# Side-chain preferences of a minibinder against a bacterial cyclophilin-like domain

The target was a bacterial protein containing a cyclophilin-like domain, and the sequence used may represent only that domain.

Target sequence: MVSEMQIKFTSNGKTMQATLESNNAAKHFYQLLPLTLKVEDFANAEKIATLPEKLNLQGLPAGTDADAGDITYYAPWGNLALFYKQQSYANGLIKLGKITGDSQFFKSLGQADVTIEPL

The binding site spanned several strands and their adjoining loops. The target's strands contributed Glu40, Asp41, Phe42, Glu46, Ile48, Tyr74 and Asn79, among others, while its loops supplied residues such as Ala43, Pro76, Trp77, Gln87 and Ala90. An 80-residue minibinder faced this mixed aromatic and polar surface with its second and fourth helices.

Starting binder sequence: NSKNFTAGELQKVADKLVEAENRSEASKLLKKFFEEAGDNERKKEQVLALLKEKKEDIKDEDKKDRAQAIINAALKYMAQ

The predicted pose of the binder on its target:
């Protein structure tokens, strides 16, 4: 279900809007904003960054799949995972939301810090 | 420029991967191994087999999930 929580990614002068899910992990993530994170590539499929605290997973499924453009949280390591390729079902993977534009936006991140803030 | 890994070195690579404390550490170890292995597909398959074996011995649910994520990442590197 699309929530009212909208956010913006900014990096190296480029921006991207996203809409968060209305689940408990997404709500918790929203409350942590704004964040400035250094991201790095993982497995040529996603950008990762450690969050400052573990998210609330109450009421959420054990895992999910993901598509390019998905904003997710990987509970076993407590990291944000920003996908630019499809990800098959993974236990511990939680969907937080999705960007509204080009699904490949996340692939370009990593040269500069990424700022994430509420709209 | 392929490194000729010994069986003991492959065991140590697999051990370090399953014991990684965060995703950044796991990522660096995977990238280094695949770069050093180069075109040596046999050594890549051997480390994958070791990772699968070590995952099955893990009792902690989060650590087992982390090992599976490492296996999936290794498969992605091998497919490139």
């Amino acid at each position: 279900m699309v929530s009212e929580m909208q956010i913006k990614f900014t990096s190296n002068g480029k921006t991207m809007q996203a809409t968060l899910e209305s689940n408990n992990a997404a709500k918790h993530f929203y409350q942590l904003l704004p964040l400035t994170l250094k991201v790095e590539d993982f497995a040529n499929a996603e950008k990762i960054a450690t969050l400052p605290e573990k998210l609330n997973l109450q009421g959420l499924p054990a895992g999910t799949d993901a598509d390019a453009g998905d904003i997710t949280y990987y509970a076993p390591w407590g990291n944000l995972a920003l996908f630019y390729k499809q990800q098959s079902y993974a236990n511990g993977l939680i969907k937080l939301g999705k960007i509204t534009g080009d699904s490949q936006f996340f692939k370009s991140l990593g040269q500069a810090d990424v700022t994430i803030e509420p709209l | 420029n392929s490194k000729n890994f010994t069986a003991g070195e492959l065991q140590k690579v697999a051990d370090k991967l399953v014991e990684a404390e965060n995703r950044s550490e796991a990522s660096k170890l995977l990238k280094k191994f695949f770069e050093e292995a180069g075109d040596n597909e046999r050594k890549k398959e051997q480390v994958l087999a070791l990772l699968k074996e070590k995952k099955e011995d893990i009792k902690d649910e989060d650590k087992k999930d982390r090992a599976q994520a490492i296996i999936n990442a290794a498969l992605k590197y091998m497919a490139q």

All structures described here, and all gains, losses and neutral effects, were computational estimates rather than measurements. Each mutant was made from the best design so far and compared with it.

## The surface around target Phe42 and Trp77

The replacement A73F altered a helix 4 alanine that rested against target Phe42. Engineered into the starting design, it was predicted to loosen binding greatly and was set aside. No reliable bound arrangement emerged, probably because the helix lay too close to the target here to admit a phenyl ring.

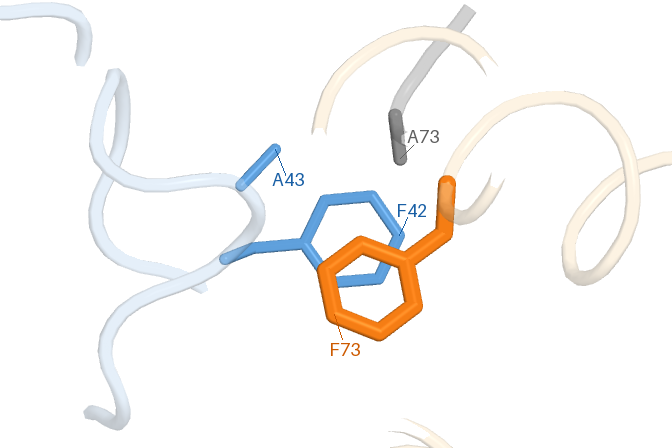
A73F beside target Phe42 and Ala43, with the old side chain in gray, the new one in orange and target residues in blue. The close-ups each come from a single predicted structure, whose polar contacts are dashed; a bond that most other predictions lack is treated as absent in the text.

The next mutant combined N22Y and R23Y. Binder Asn22, in a loop, only grazed target Trp77, whereas binder Arg23, in helix 2, lay against target Phe42, Ile48, Tyr74, Trp77 and Asn79 and formed a salt bridge with target Glu46. The pair was expected to weaken binding severely and was not kept. The binder could not be placed with confidence. Disruption at position 23 seemed the likelier cause, although the two effects were not separated.

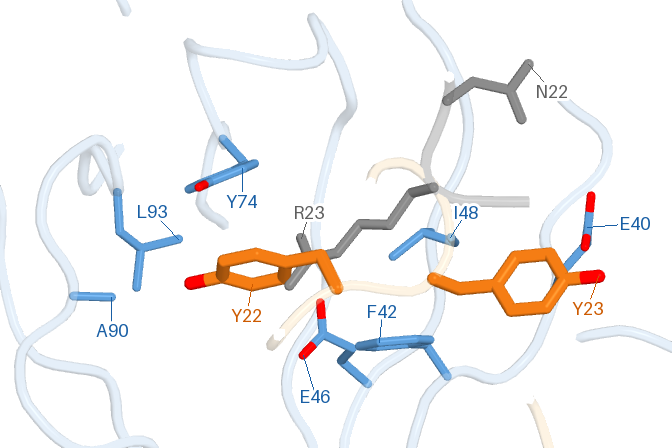
R23Y and N22Y, with target residues including Phe42, Glu46, Ile48 and Tyr74.

R66E and Y77T were made together in helix 4. Binder Arg66 had touched target Pro76 and Trp77 and hydrogen-bonded to the proline's backbone, while binder Tyr77 had leaned on target Ala43. This mutant showed a large loss in predicted affinity and was dropped. It yielded no dependable complex. Glutamate cannot donate arginine's hydrogen bond, and threonine has less reach than tyrosine, so either replacement could have contributed.

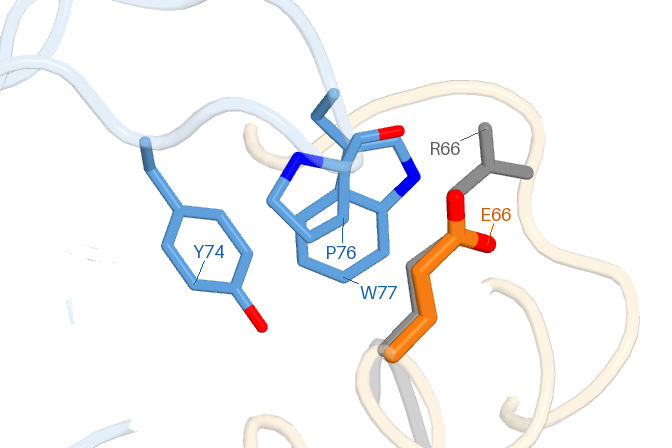
R66E, laid onto the earlier design's pose, with target Tyr74, Pro76 and Trp77.

R23W was modelled alone, exchanging the binder arginine that paired with target Glu46 and lay against the surrounding aromatic residues. It appeared to impair binding severely in the prediction, and the starting design stood. No convincing pose was obtained, suggesting that a rigid indole could not fit where the flexible arginine had.

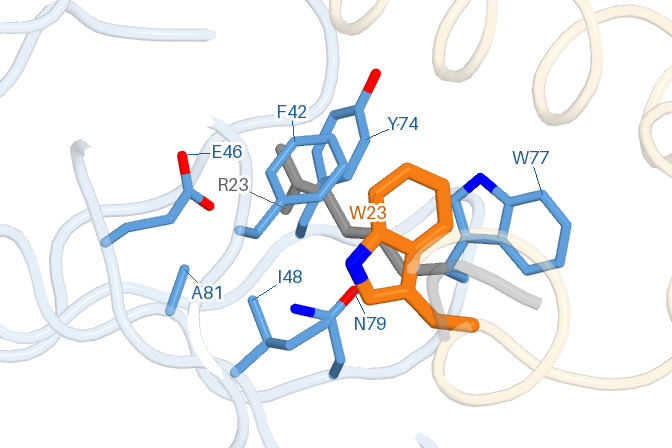
R23W among target Phe42, Glu46, Ile48, Tyr74, Trp77 and Asn79.

R23Q put a shorter, neutral side chain in place of the same salt-bridging arginine. It rendered the binder stickier toward the target in the model and was carried forward. Binder Gln23 gave up the salt bridge and the contact with target Tyr74, but stayed against target Phe42, Ile48 and Trp77 and gained a hydrogen bond to target Asn79. A slim amide, able to donate and accept hydrogen bonds, may have suited this partly nonpolar spot better than a charge that is costly to remove from water.

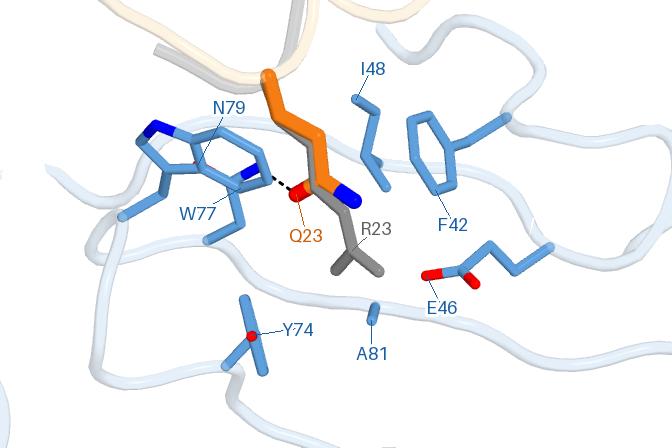
R23Q with target Phe42, Glu46, Ile48, Trp77 and Asn79.

## The patch at target Tyr74 and Glu46

A69Y enlarged a helix 4 residue whose methyl group had touched target Tyr74. The computed result was a large improvement on the best design so far, and the tyrosine was retained. Binder Tyr69 reached target Phe42, Glu46, Tyr74 and Ala90 and hydrogen-bonded to the glutamate. It probably filled space that alanine had left empty, while supplying a partner to the carboxylate once paired with binder Arg23.

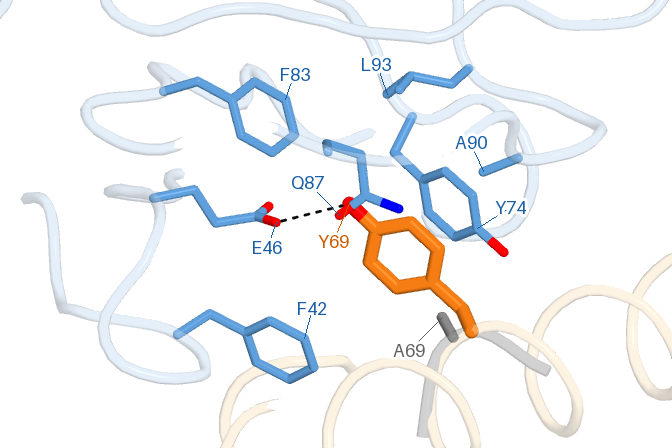
A69Y with target residues including Phe42, Glu46, Tyr74 and Ala90.

## Binder helix 2 and its preceding loop

N22E placed a negative charge at the loop position where asparagine had brushed target Trp77. Introduced into the best design so far, it tightened predicted binding and was kept. Binder Glu22 remained just as peripheral. Elsewhere, the backbone of binder Glu21 gained a hydrogen bond to target Trp77, and binder Ser24 lost its bond to target Glu40. The loop may have shifted, but these contacts did not clearly explain the gain.

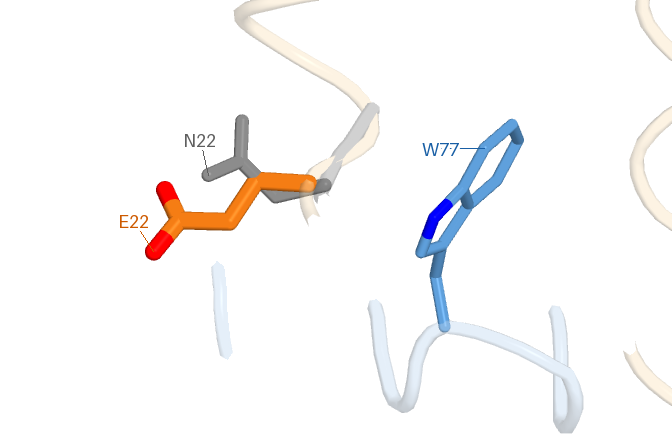
N22E beside target Trp77.

T6N and S27N came together. Binder Thr6 lay in a loop without lasting target contact, while binder Ser27, in helix 2, touched target Phe42 and hydrogen-bonded to the backbone of target Asp41. The pair was expected to improve binding, and both replacements were carried forward. Binder Asn27 preserved the serine's contacts and added a hydrogen bond to target Glu40, while binder Asn6 stayed uninvolved. Binder Ser24 regained its bond to target Glu40, binder Lys31 bonded to the backbone of target Asp41, and binder Lys76 met target Ala43, although the bond from binder Glu21 disappeared. A richer polar network around position 27 was a plausible explanation, but neither replacement was made alone.

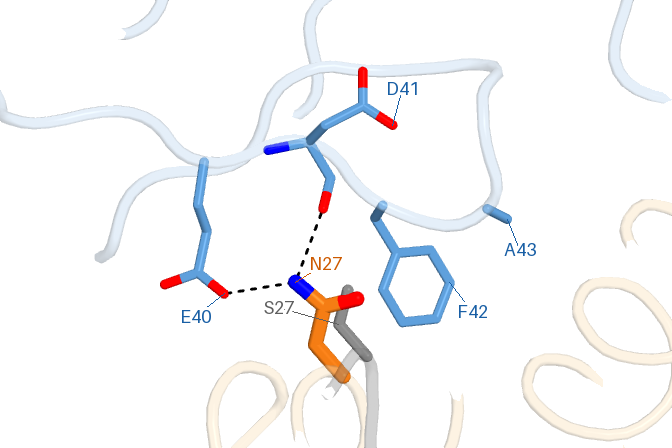
S27N alongside target Glu40, Asp41, Phe42 and Ala43.

## The central contacts of both helices

Y69M substituted a flexible thioether for the binder tyrosine that spanned target Phe42, Tyr74 and Ala90 and bonded to target Glu46. Assessed against the target, the mutant suffered a large loss in computed affinity and was discarded. Its placement was too uncertain to assign contacts. Methionine offered neither a flat ring nor a hydroxyl, and the absence of either might have mattered.

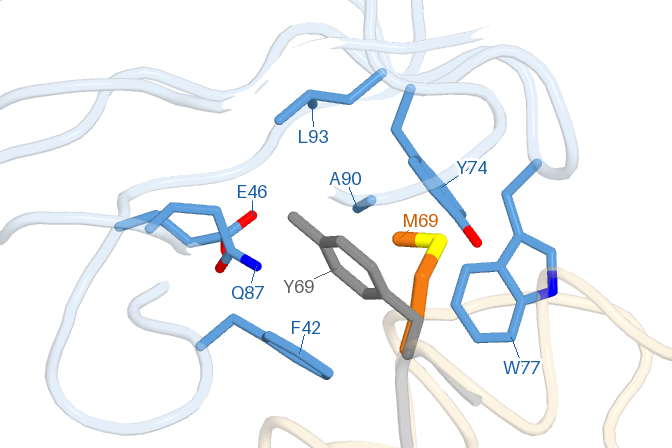
Y69M, superimposed on the earlier design's pose, with target Phe42, Glu46, Tyr74 and Ala90.

The next model carried Q23H, replacing the glutamine that bonded to target Asn79 and nestled against target Phe42, Ile48 and Trp77. Predicted binding was strongly impaired, so glutamine stayed. Binder His23 still touched target Ile48, Trp77 and Asn79, but it left target Phe42 and hydrogen-bonded to target Thr50 instead. Binder Ser24 lost its bond to target Glu40, and binder Asp62 and Asp65 parted from target Pro76, although binder Tyr69 picked up target Trp77. Accommodating the ring seemed to disturb the seating of both helices.

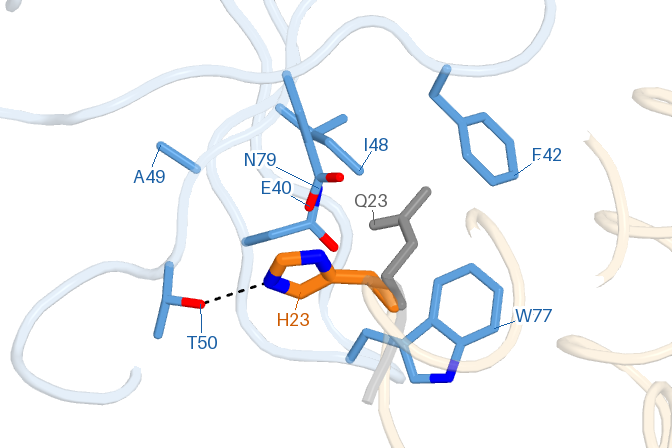
Q23H with target Phe42, Ile48, Thr50, Trp77 and Asn79.

R66M removed the charged end of the binder arginine that lay along target Pro76 and Trp77 and bonded to the proline's backbone. It made the modelled binder much less sticky and was not adopted. Binder Met66 touched both residues but lacked the hydrogen bond. Binder Asp62 and Asp65 also lost contact with target Pro76, and binder Tyr69 no longer packed against target Glu46. The arginine's polar tip therefore probably helped hold helix 4 against this loop.

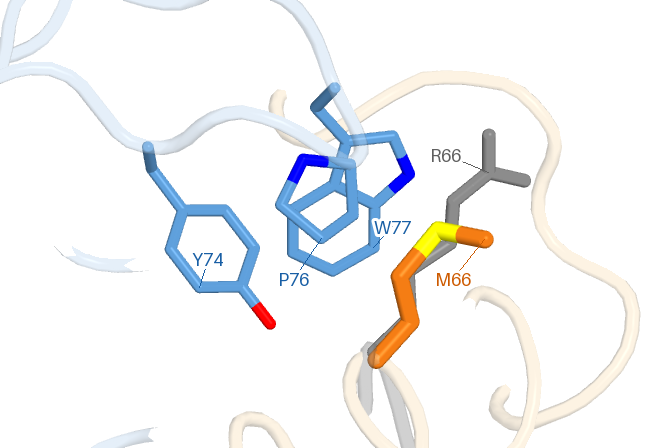
R66M next to target Tyr74, Pro76 and Trp77.

Q23F exchanged the binder amide bonded to target Asn79 for a nonpolar ring. The prediction was a large regression from the best design so far, which remained in place. Binder Phe23 contacted target Glu40, Ile48, Ala49, Thr50, Trp77 and Asn79, yet lacked both the hydrogen bond and the contact with target Phe42. As with histidine, binder Tyr69 met target Trp77, while binder Ser24 lost its bond to target Glu40 and binder Asp65 left target Pro76. Broader contact apparently could not make up for glutamine's shape and polarity.

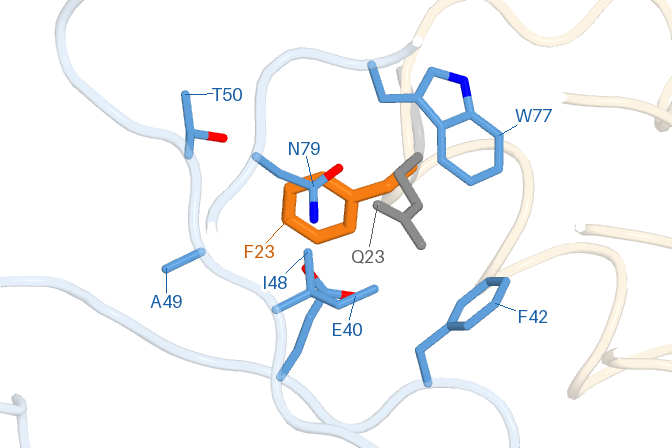
Q23F among target Glu40, Phe42, Ile48, Ala49, Thr50, Trp77 and Asn79.

A26V and N72D changed a helix 2 alanine resting on target Trp77 and a helix 4 asparagine that scarcely reached target Gln87. Built into the best design so far, they roughly preserved predicted binding and were not carried forward. Binder Val26 added contact with target Phe42, and binder Asp72 hydrogen-bonded to target Gln87. These additions may have been offset as binder Asp65 left target Pro76 and binder Lys76 left target Ala43, though the individual effects were unresolved.

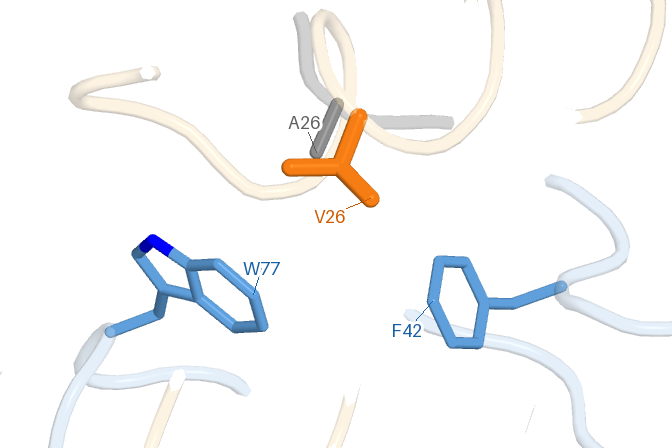
A26V beside target Phe42 and Trp77.

A73L lengthened the binder alanine facing target Phe42. It was expected to weaken binding greatly, and alanine was retained. As with phenylalanine earlier, no trustworthy complex was obtained. The same result from an aliphatic and an aromatic side chain suggested that size was the constraint.

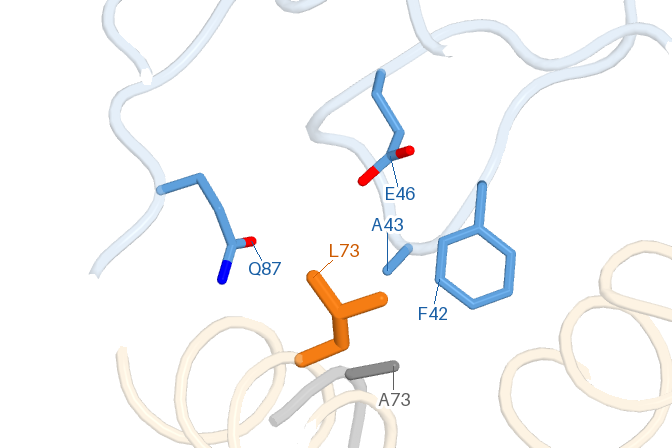
A73L with target Phe42, Ala43, Glu46 and Gln87.

## The outer scaffold, binder position 69 and the rim

Q11E and Q46K altered glutamines in binder helices 1 and 3, neither in sustained contact with the target. The mutant showed essentially no change in computed affinity and was not retained. Neither new residue engaged the target, which probably explained the tolerance, although binder Lys76 lost its contact with target Ala43.

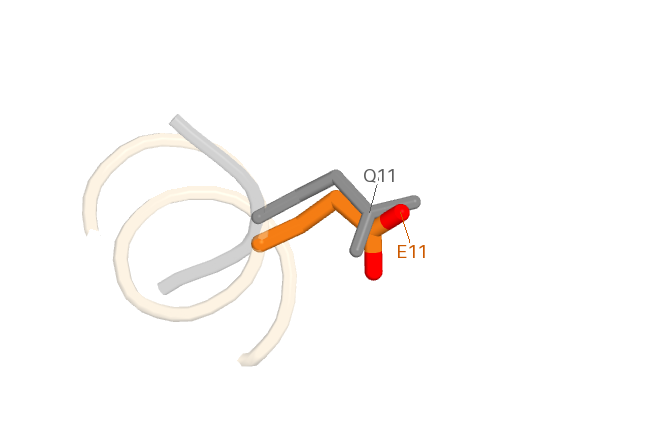
Q11E, with no target residue near enough to be drawn.

Y69F removed only the hydroxyl through which binder Tyr69 bonded to target Glu46. As modelled, it appeared to impair binding severely, and tyrosine was kept. Binder Phe69 still lay against target Phe42, Glu46, Tyr74 and Ala90. Elsewhere, binder Gln23 gained packing against target Asn79 and binder Lys76 left target Ala43. Because the ring's contacts survived, the comparison pointed to the hydrogen bond as a major part of tyrosine's contribution.

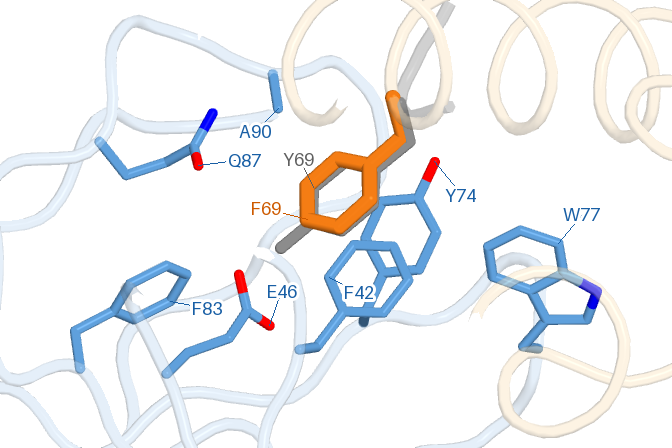
Y69F with target residues including Phe42, Glu46, Tyr74 and Ala90.

N6S changed a binder loop asparagine that had no persistent partner on the target. It left the binder about as sticky as before in the prediction, so asparagine remained. Serine found no partner either, consistent with this position mattering little to the interface.

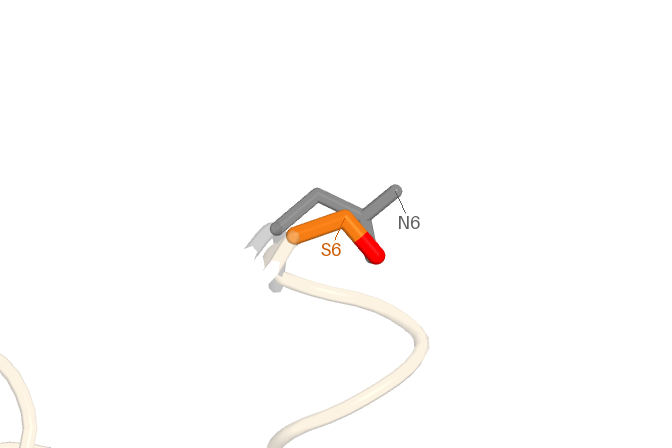
N6S, with no target residue close enough to appear.

E22W put an indole in place of the binder glutamate that skimmed target Trp77. The computed outcome was a step back from the best design so far, and the replacement was dropped. Binder Trp22 made only glancing contact with target Thr50 and Trp77. Binder Gln23 gained packing against target Asn79, but binder Ser24 lost its bond to target Glu40. The added bulk seemingly found little to rest on and may have unsettled the start of helix 2.

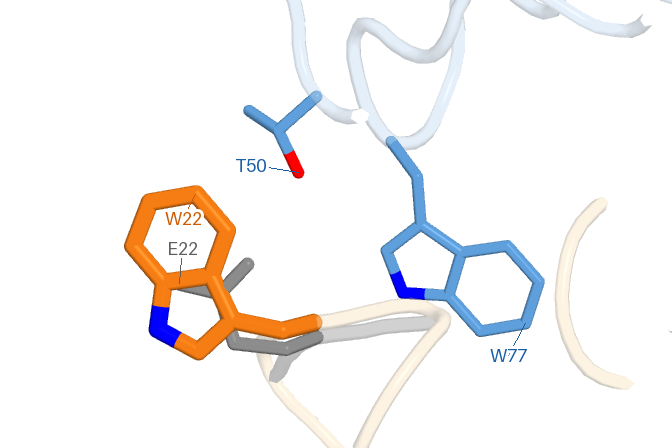
E22W near target Thr50 and Trp77.

## The interface as a whole

The best design overall carried T6N, N22E, R23Q, S27N and A69Y. It was predicted to bind far better than the starting design, and its interface was modelled with confidence.

Final binder sequence: NSKNFNAGELQKVADKLVEAEEQSEANKLLKKFFEEAGDNERKKEQVLALLKEKKEDIKDEDKKDRAQYIINAALKYMAQ

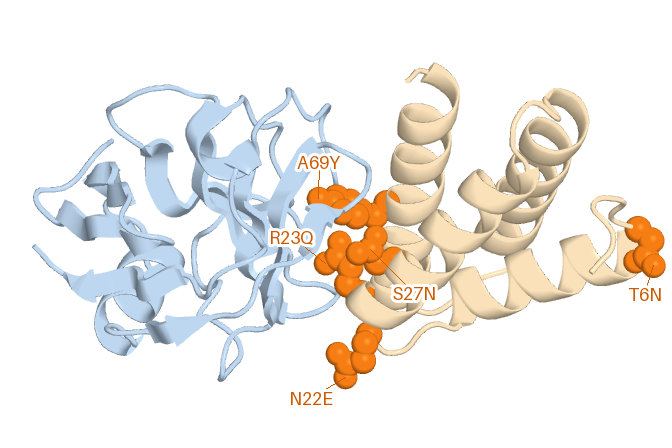
The whole final complex, with the target in pale blue, the binder in pale orange and the side chains that differ from the start as orange spheres.

The predictions favored side chains that combined packing with a well-placed hydrogen bond at binder positions 23, 66 and 69: glutamine directed at target Asn79, arginine at the backbone of target Pro76, and tyrosine at target Glu46. Binder position 73 was best left as alanine against target Phe42. Toward the rim, the models preferred glutamate at binder position 22 and, on the evidence of a paired replacement, asparagine at binder position 27 facing target Glu40 and Asp41. Polar exchanges made solely outside the interface had little effect.

The models disfavored aromatic rings at binder position 23, bulky residues at 73 and tryptophan at 22. They also disfavored nonpolar substitutes at binder positions 66 and 69, even when these kept the packing of the residue they replaced.